The target was the Mu-like prophage FluMu gp41 family protein of Burkholderia thailandensis.

Target sequence: MIITLKHPLKLATGETVSTLTLRRGKRKDMAAAAKYSSDAGEQEDFLFARLTGLTVEDIGELDLADAKQLADSFRDMVEERDAAVDASAPAGAAGRDVRIDGRDAAAAR

Starting minibinder sequence: QRERRDRRRFRFYVYTDNGNVYYVEITPNFVRIYRIEDGEPVLVLEVEELAYEANDSSGFTRALIAVYKFIEEYEEAQ

All structures, and all gains, losses and neutral effects described here, were computed rather than measured.

The first mutant, Lys69Asn, altered a residue of the binder's second helix that rested against target Ala34. When binding was assessed, it was predicted to bind about as strongly as the starting design, which remained the current lead. Although the pose shifted, asparagine still reached Ala34, suggesting that this contact needed neither the length nor the charge of lysine.

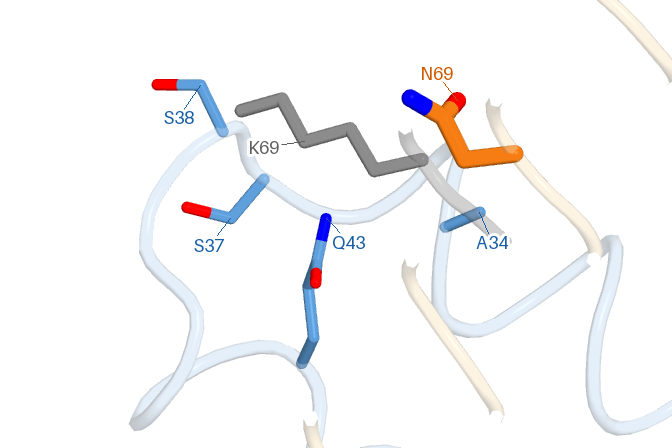
Lys69Asn beside target Ala34, Ser37, Ser38 and Gln43, with the old side chain in gray, the new one in orange and target residues in blue. These views use one predicted model apiece and draw its polar contacts as dashes; a bond that most other predictions lack is treated as absent in the text.

Thr16Gln changed a position in the binder's first strand that only grazed target Arg27. Following this mutation, the target was predicted to be bound better, and the mutant became the current lead. Glutamine made equally little contact, so the site itself did not explain the gain. Elsewhere, binder Arg11 formed a salt bridge with target Asp86 and binder Arg62 settled against target Glu44, while binder Phe12 left target Arg81.

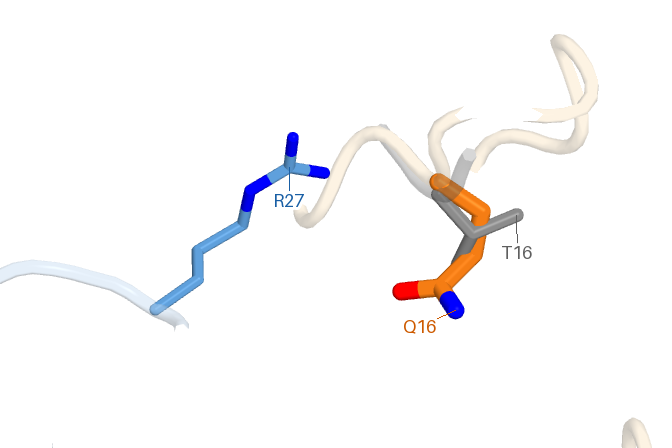
Thr16Gln near target Arg27, with the old binder superimposed on the new pose.

Arg9Trp+Phe12His replaced a binder loop arginine that had no stable target contact and a first-strand phenylalanine that brushed target Val85. For this mutant, predicted binding persisted essentially unchanged, and the current lead was retained. Neither new residue engaged the target, and binder Tyr23 lost target Pro90 as the pose moved. Both positions seemed to be peripheral.

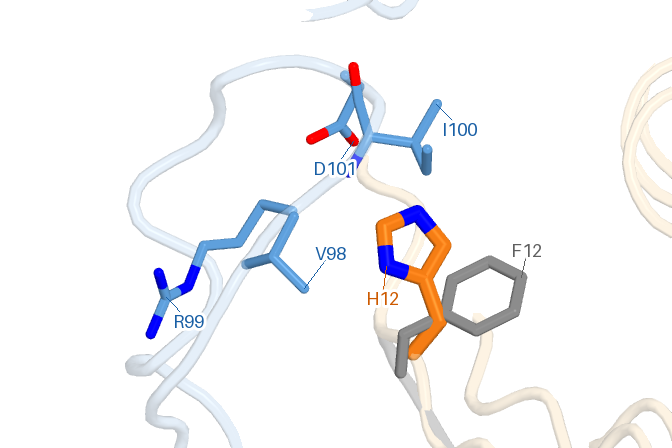
Phe12His and target Val98, Arg99, Ile100 and Asp101, with the old binder superimposed on the new pose.

Arg5Pro removed an arginine in the binder's first helix that formed a salt bridge with target Asp86. The computed outcome for engagement of the target was no appreciable change, and the mutation was not kept. Proline made no lasting contact, and binder Arg11 also lost Asp86. However, binder Arg8 paired with target Glu79 and binder Tyr34 met target Ala93, which may have compensated.

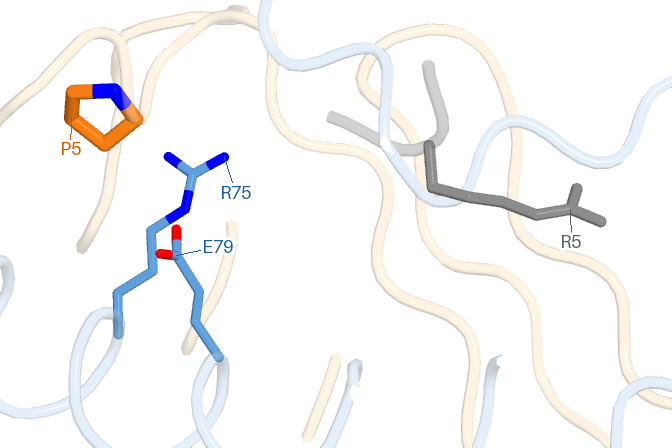
Arg5Pro and target Arg75 and Glu79, with the old binder superimposed on the new pose.

Arg11Ala truncated a first-strand binder residue that had a backbone hydrogen bond to target Asp82 and a salt bridge with target Asp86. On assessment, this mutant was predicted to bind more strongly than the current lead, and replaced it. Alanine had no persistent contact, but the pose shifted and binder Tyr34 reached target Ala93. Exposed salt bridges often contribute little, and a small side chain may have let the neighboring target loop settle more favorably.

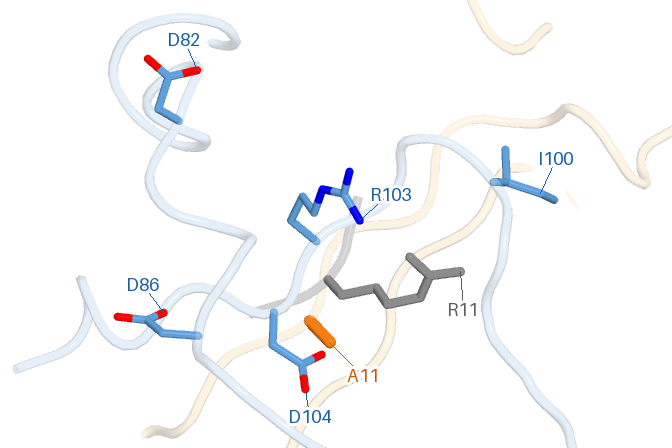
Arg11Ala with target Asp82, Asp86, Ile100, Arg103 and Asp104.

Ile65Ser altered a residue of the binder's second helix that nestled among target Met30, Ala33, Ala34, Gln43 and Leu47. After this change, the target was expected to be bound far worse than by the current lead, and the mutant was discarded. The complex could not be modelled reliably. A small, polar serine presumably left this largely hydrophobic pocket unfilled.

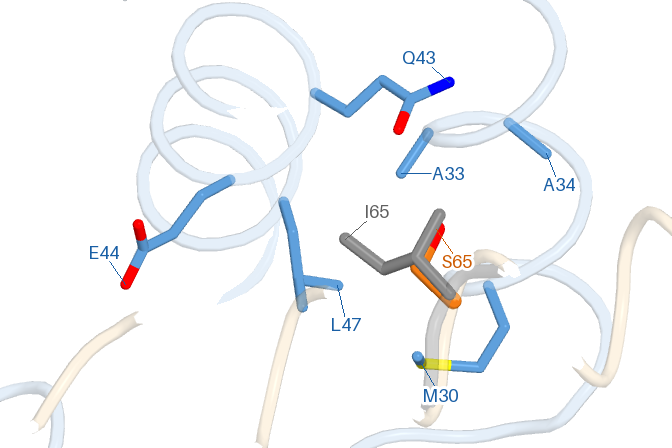
Ile65Ser, superimposed on the earlier design's pose, among target Met30, Ala33, Ala34, Gln43, Glu44 and Leu47.

Ser57Tyr enlarged a residue of the same helix that lay against target Ala71, Asp72 and Arg75 and hydrogen-bonded to Asp72. Here, predicted binding deteriorated sharply, so serine stayed. Tyrosine lay instead against target Ala67 and Lys68 in a shifted pose, without the hydrogen bond. The ring was probably too large for the space that serine occupied.

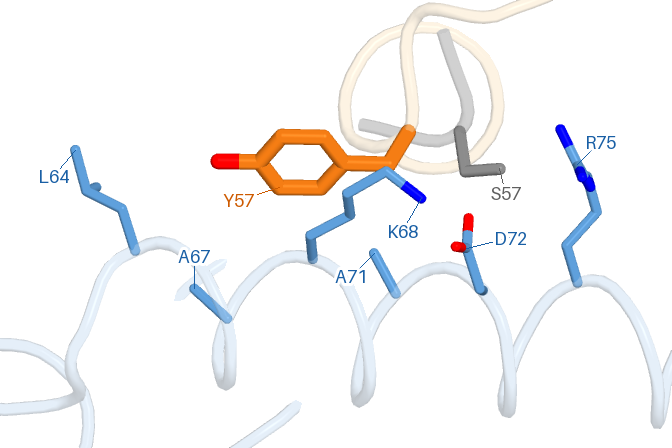
Ser57Tyr with target Ala67, Lys68, Ala71, Asp72 and Arg75.

Tyr13Met replaced a first-strand binder tyrosine that hydrogen-bonded to the backbone of target Ser88. The predicted outcome for target engagement was little change, and the current lead stood. Methionine found no stable partner, and binder Tyr23, Tyr34 and Pro41 lost their respective contacts with target Ala89, Ala93 and Pro90. These loop contacts appeared dispensable in this background.

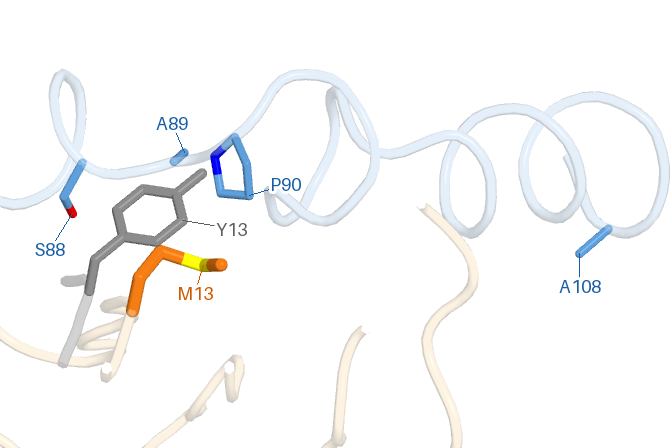
Tyr13Met with target Ser88, Ala89, Pro90 and Ala108.

Arg8Asn+Ala11Arg changed two binder residues. Arg8, in a loop, lay against the like-charged target Arg75 and formed salt bridges with target Asp76 and Glu79, whereas Ala11 had no regular contact. The mutant was predicted to bind less strongly than the current lead and was dropped. Asn8 hydrogen-bonded to Arg75 but lacked the salt bridges, and Arg11 again paired with target Asp86. Binder Pro41 and Leu64 also lost target Pro90 and Val78, respectively. Either mutation could have been responsible.

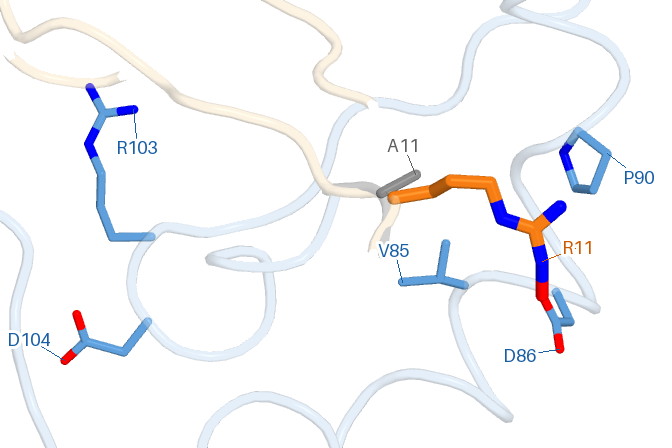
Ala11Arg with target Val85, Asp86, Pro90, Arg103 and Asp104.

Gln16Thr restored the binder's original residue at a position where glutamine only skimmed target Arg27. Following the reversion, the target was predicted to be bound about as well as by the current lead, which kept its glutamine. Threonine touched Arg27 just as lightly. The earlier advantage of glutamine therefore seemed to depend on the surrounding sequence or pose.

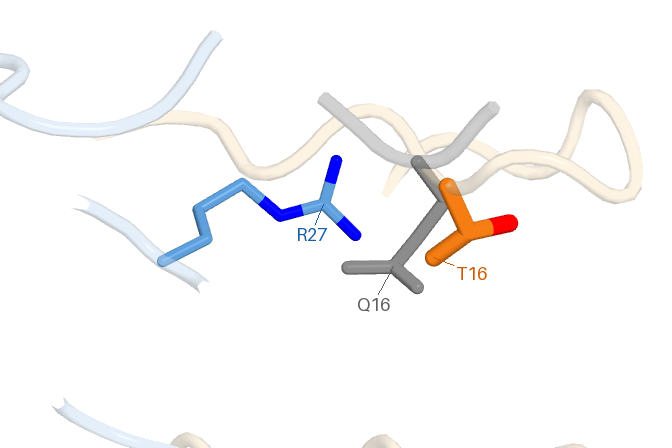
Gln16Thr near target Arg27.

Tyr15Pro+Glu72Asn replaced a first-strand binder tyrosine, whose backbone hydrogen-bonded to target Arg27, and a second-helix glutamate that paired with target Lys35. For this mutant, predicted binding improved, and it became the current lead. Pro15 preserved the hydrogen bond, presumably through its carbonyl, since proline has no amide hydrogen. Asn72 gave up the salt bridge and only brushed target Ala31, while binder Phe60 gained contact with target Glu79. Proline may have stiffened the backbone usefully, but neither mutation was tested alone.

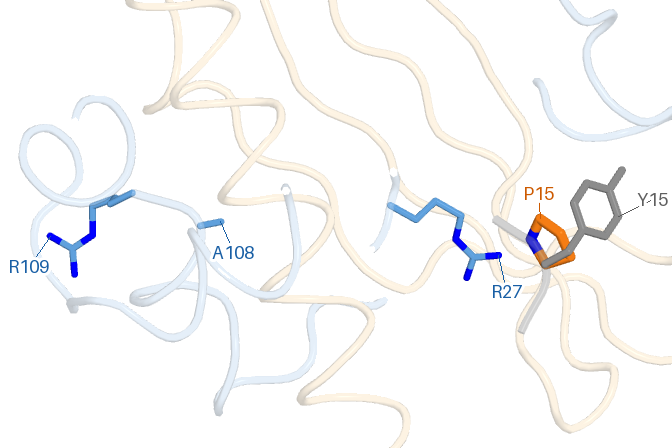
Tyr15Pro with target Arg27, Ala108 and Arg109.

Ser58Asn altered a serine in the binder's second helix that hydrogen-bonded to target Glu44. The computed outcome for engagement was a loss, and the mutation was not adopted. Asparagine kept the hydrogen bond and also pressed against Glu44, with a shift in pose. Its extra bulk may have disturbed the seating of the helix.

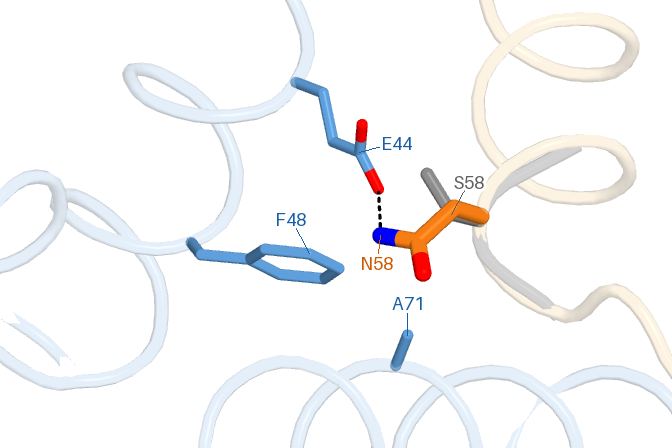
Ser58Asn with target Glu44, Phe48 and Ala71.

Tyr13Phe+Tyr23Arg changed tyrosines in the binder's first and second strands. Tyr13 touched target Ala87 and hydrogen-bonded to the Ser88 backbone, while Tyr23 lay along target Ser88, Ala89 and Pro90. When assessed, the mutant was predicted to bind less strongly than the current lead and was set aside. Phe13, lacking the hydroxyl, touched Ala89 instead, and Arg23 made no sustained contact. Binder Pro41 also lost Pro90, and binder Arg8 left target Arg75. The earlier tolerance of methionine at position 13 pointed tentatively to the loss of the Tyr23 ring, although that mutation was not isolated.

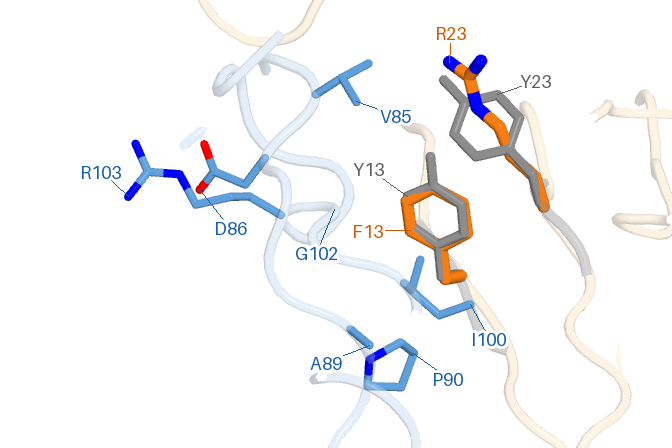
Tyr13Phe+Tyr23Arg near target Val85, Asp86, Ala89 and Pro90, with the old binder superimposed on the new pose.

Ala11Arg+Ser57Thr altered binder Ala11, now in faint contact with target Ala87, and binder Ser57, still against target Ala71, Asp72 and Arg75 and hydrogen-bonded to Asp72. With these mutations, the target was expected to be bound far worse, and the current lead was kept. No dependable pose emerged. Threonine's added methyl group might have crowded a tight site, but its effect could not be separated from that of the arginine.

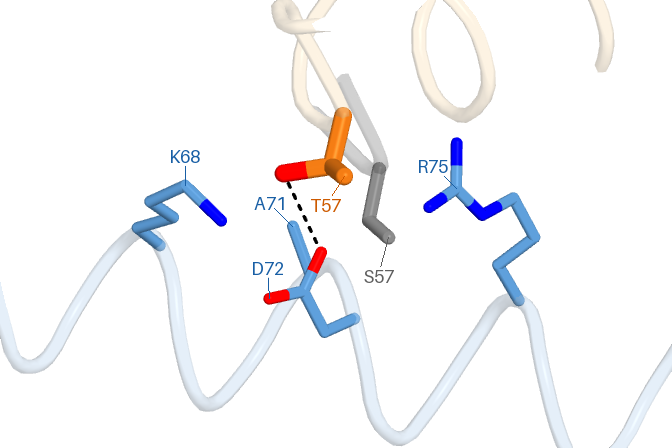
Ser57Thr with target Lys68, Ala71, Asp72 and Arg75.

Ala11Arg was then made alone, replacing the binder alanine that grazed target Ala87. Predicted binding deteriorated greatly, and alanine was retained. Arginine found no steady partner, and in the shifted pose binder Phe60 lost target Glu79 while binder Tyr13 gained target Pro90. This supported a preference for a small residue here. It also showed that arginine alone could produce a large predicted loss, leaving the effect of Ser57Thr unresolved.

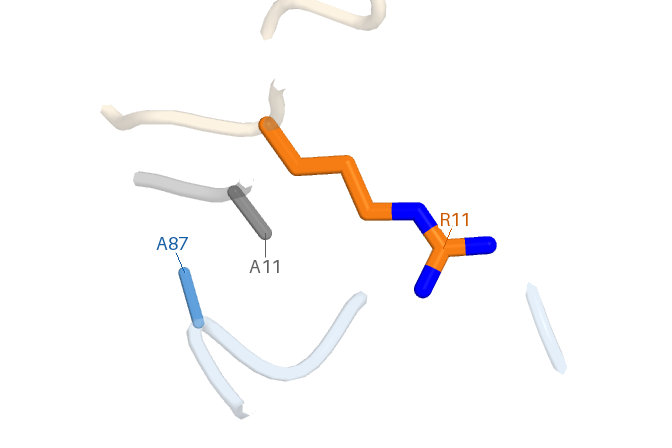
Ala11Arg near target Ala87.

Ile65Lys put a charge on the binder residue enclosed by target Met30, Ala33, Ala34, Gln43 and Leu47. The predicted outcome for target engagement was a severe loss, and the mutant was rejected. As with serine, the binder could not be placed with confidence. Burying a charge is costly, and both results suggested that the pocket required a nonpolar side chain.

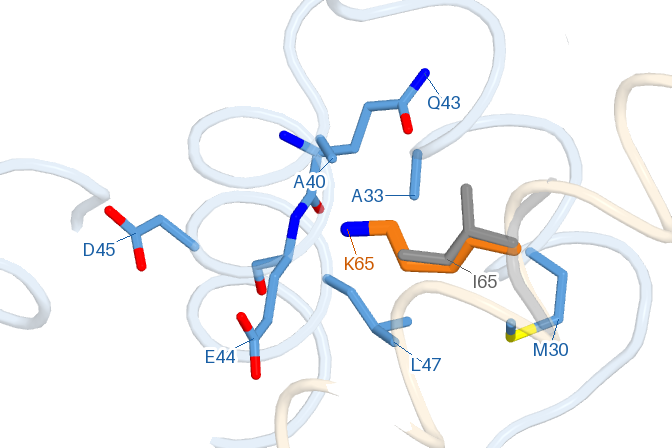
Ile65Lys, superimposed on the earlier design's pose, with target Met30, Ala33, Gln43, Glu44 and Leu47.

Leu64Met changed the adjacent residue of the binder's second helix, which sat against target Met30, Phe74 and Val78. This mutant was predicted to bind less strongly than the current lead and was not carried forward. Methionine lost Phe74 and met Met30 and Val78 only lightly, although binder Phe10 gained target Val85. Branched leucine probably fitted this hydrophobic surface better than the flexible, linear methionine.

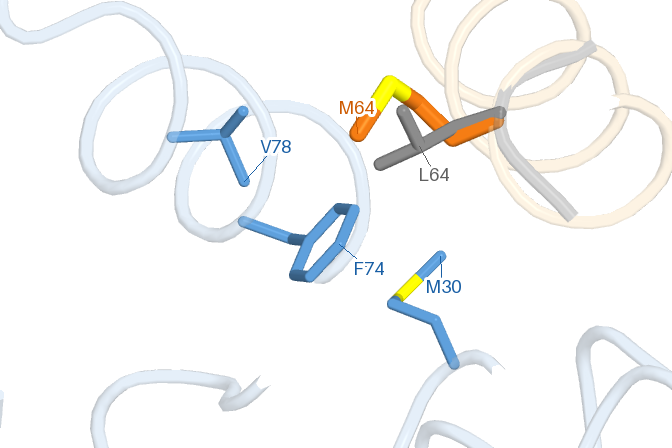
Leu64Met with target Met30, Phe74 and Val78.

Arg8Trp replaced the binder loop arginine, which now lay against target Arg75 and Arg81, despite their like charge, and formed a salt bridge with target Glu79. Following the mutation, the target was predicted to be bound worse, so arginine stayed. Tryptophan merely brushed Arg81 in a shifted pose. Losing the salt bridge and packing apparently outweighed any relief from repulsion.

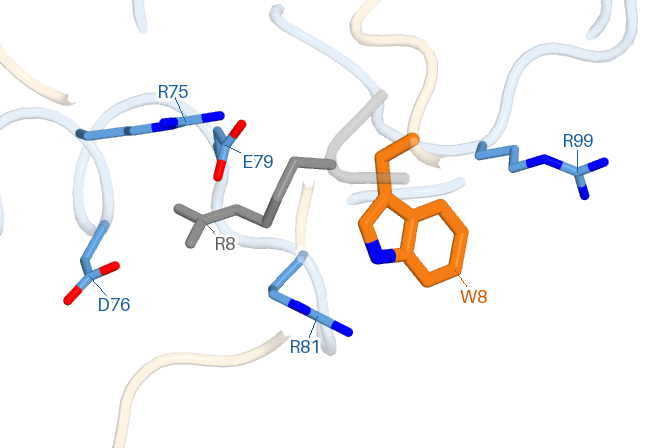
Arg8Trp with target Arg75, Asp76, Glu79, Arg81 and Arg99.

Arg8Tyr placed a different aromatic residue at the same binder position, between target Arg75, Glu79 and Arg81. For this mutant, predicted binding also deteriorated, and the current lead was unchanged. Tyrosine made no lasting target contact. Every replacement tried here had removed the positive charge, consistent with a useful role for the pairing with Glu79.

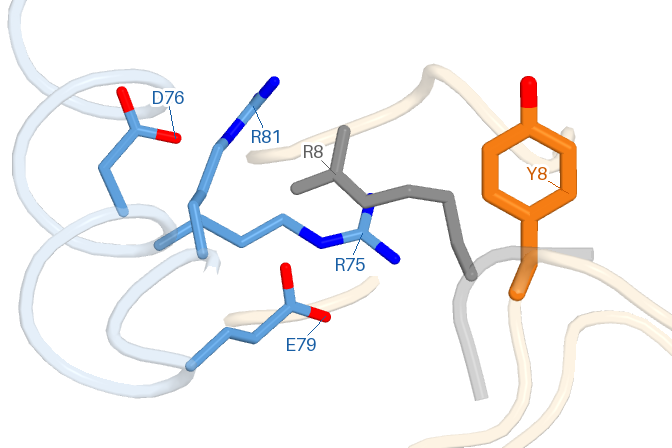
Arg8Tyr with target Arg75, Asp76, Glu79 and Arg81.

The best design overall carried Arg11Ala+Tyr15Pro+Thr16Gln+Glu72Asn. Its interface was modelled with confidence, and it was predicted to bind far better than the starting design.

Final sequence: QRERRDRRRFAFYVPQDNGNVYYVEITPNFVRIYRIEDGEPVLVLEVEELAYEANDSSGFTRALIAVYKFINEYEEAQ

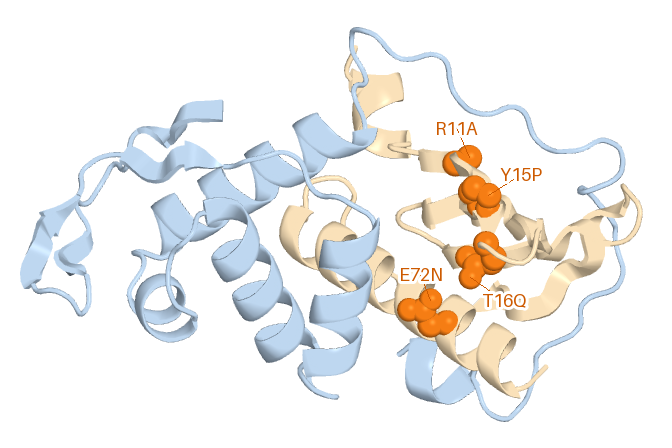
The whole final complex, with the target in pale blue, the binder in pale orange and side chains that differ from the start as orange spheres.

Taken together, the predictions favored an interface carried by the binder's second helix. They preferred nonpolar, branched side chains at Ile65, in the pocket around target Met30 and Leu47, and at Leu64, against target Met30, Phe74 and Val78. Small hydrogen-bonding serines suited positions 57 and 58, facing target Asp72 and Glu44. Binder Phe60, Thr61, Arg62 and Tyr68 completed this face but were not varied.

Outside that helix, the predictions favored a binder arginine at position 8 to reach target Glu79, a small residue at position 11 and, less certainly, an aromatic ring at position 23 along target Ser88 to Pro90. Pro15 and Asn72 were supported only as a pair. The changes to avoid were polar or charged residues at binder position 65, methionine at 64, added bulk at 57 or 58, aromatic residues at 8, and arginine at 11, even where it offered a salt bridge.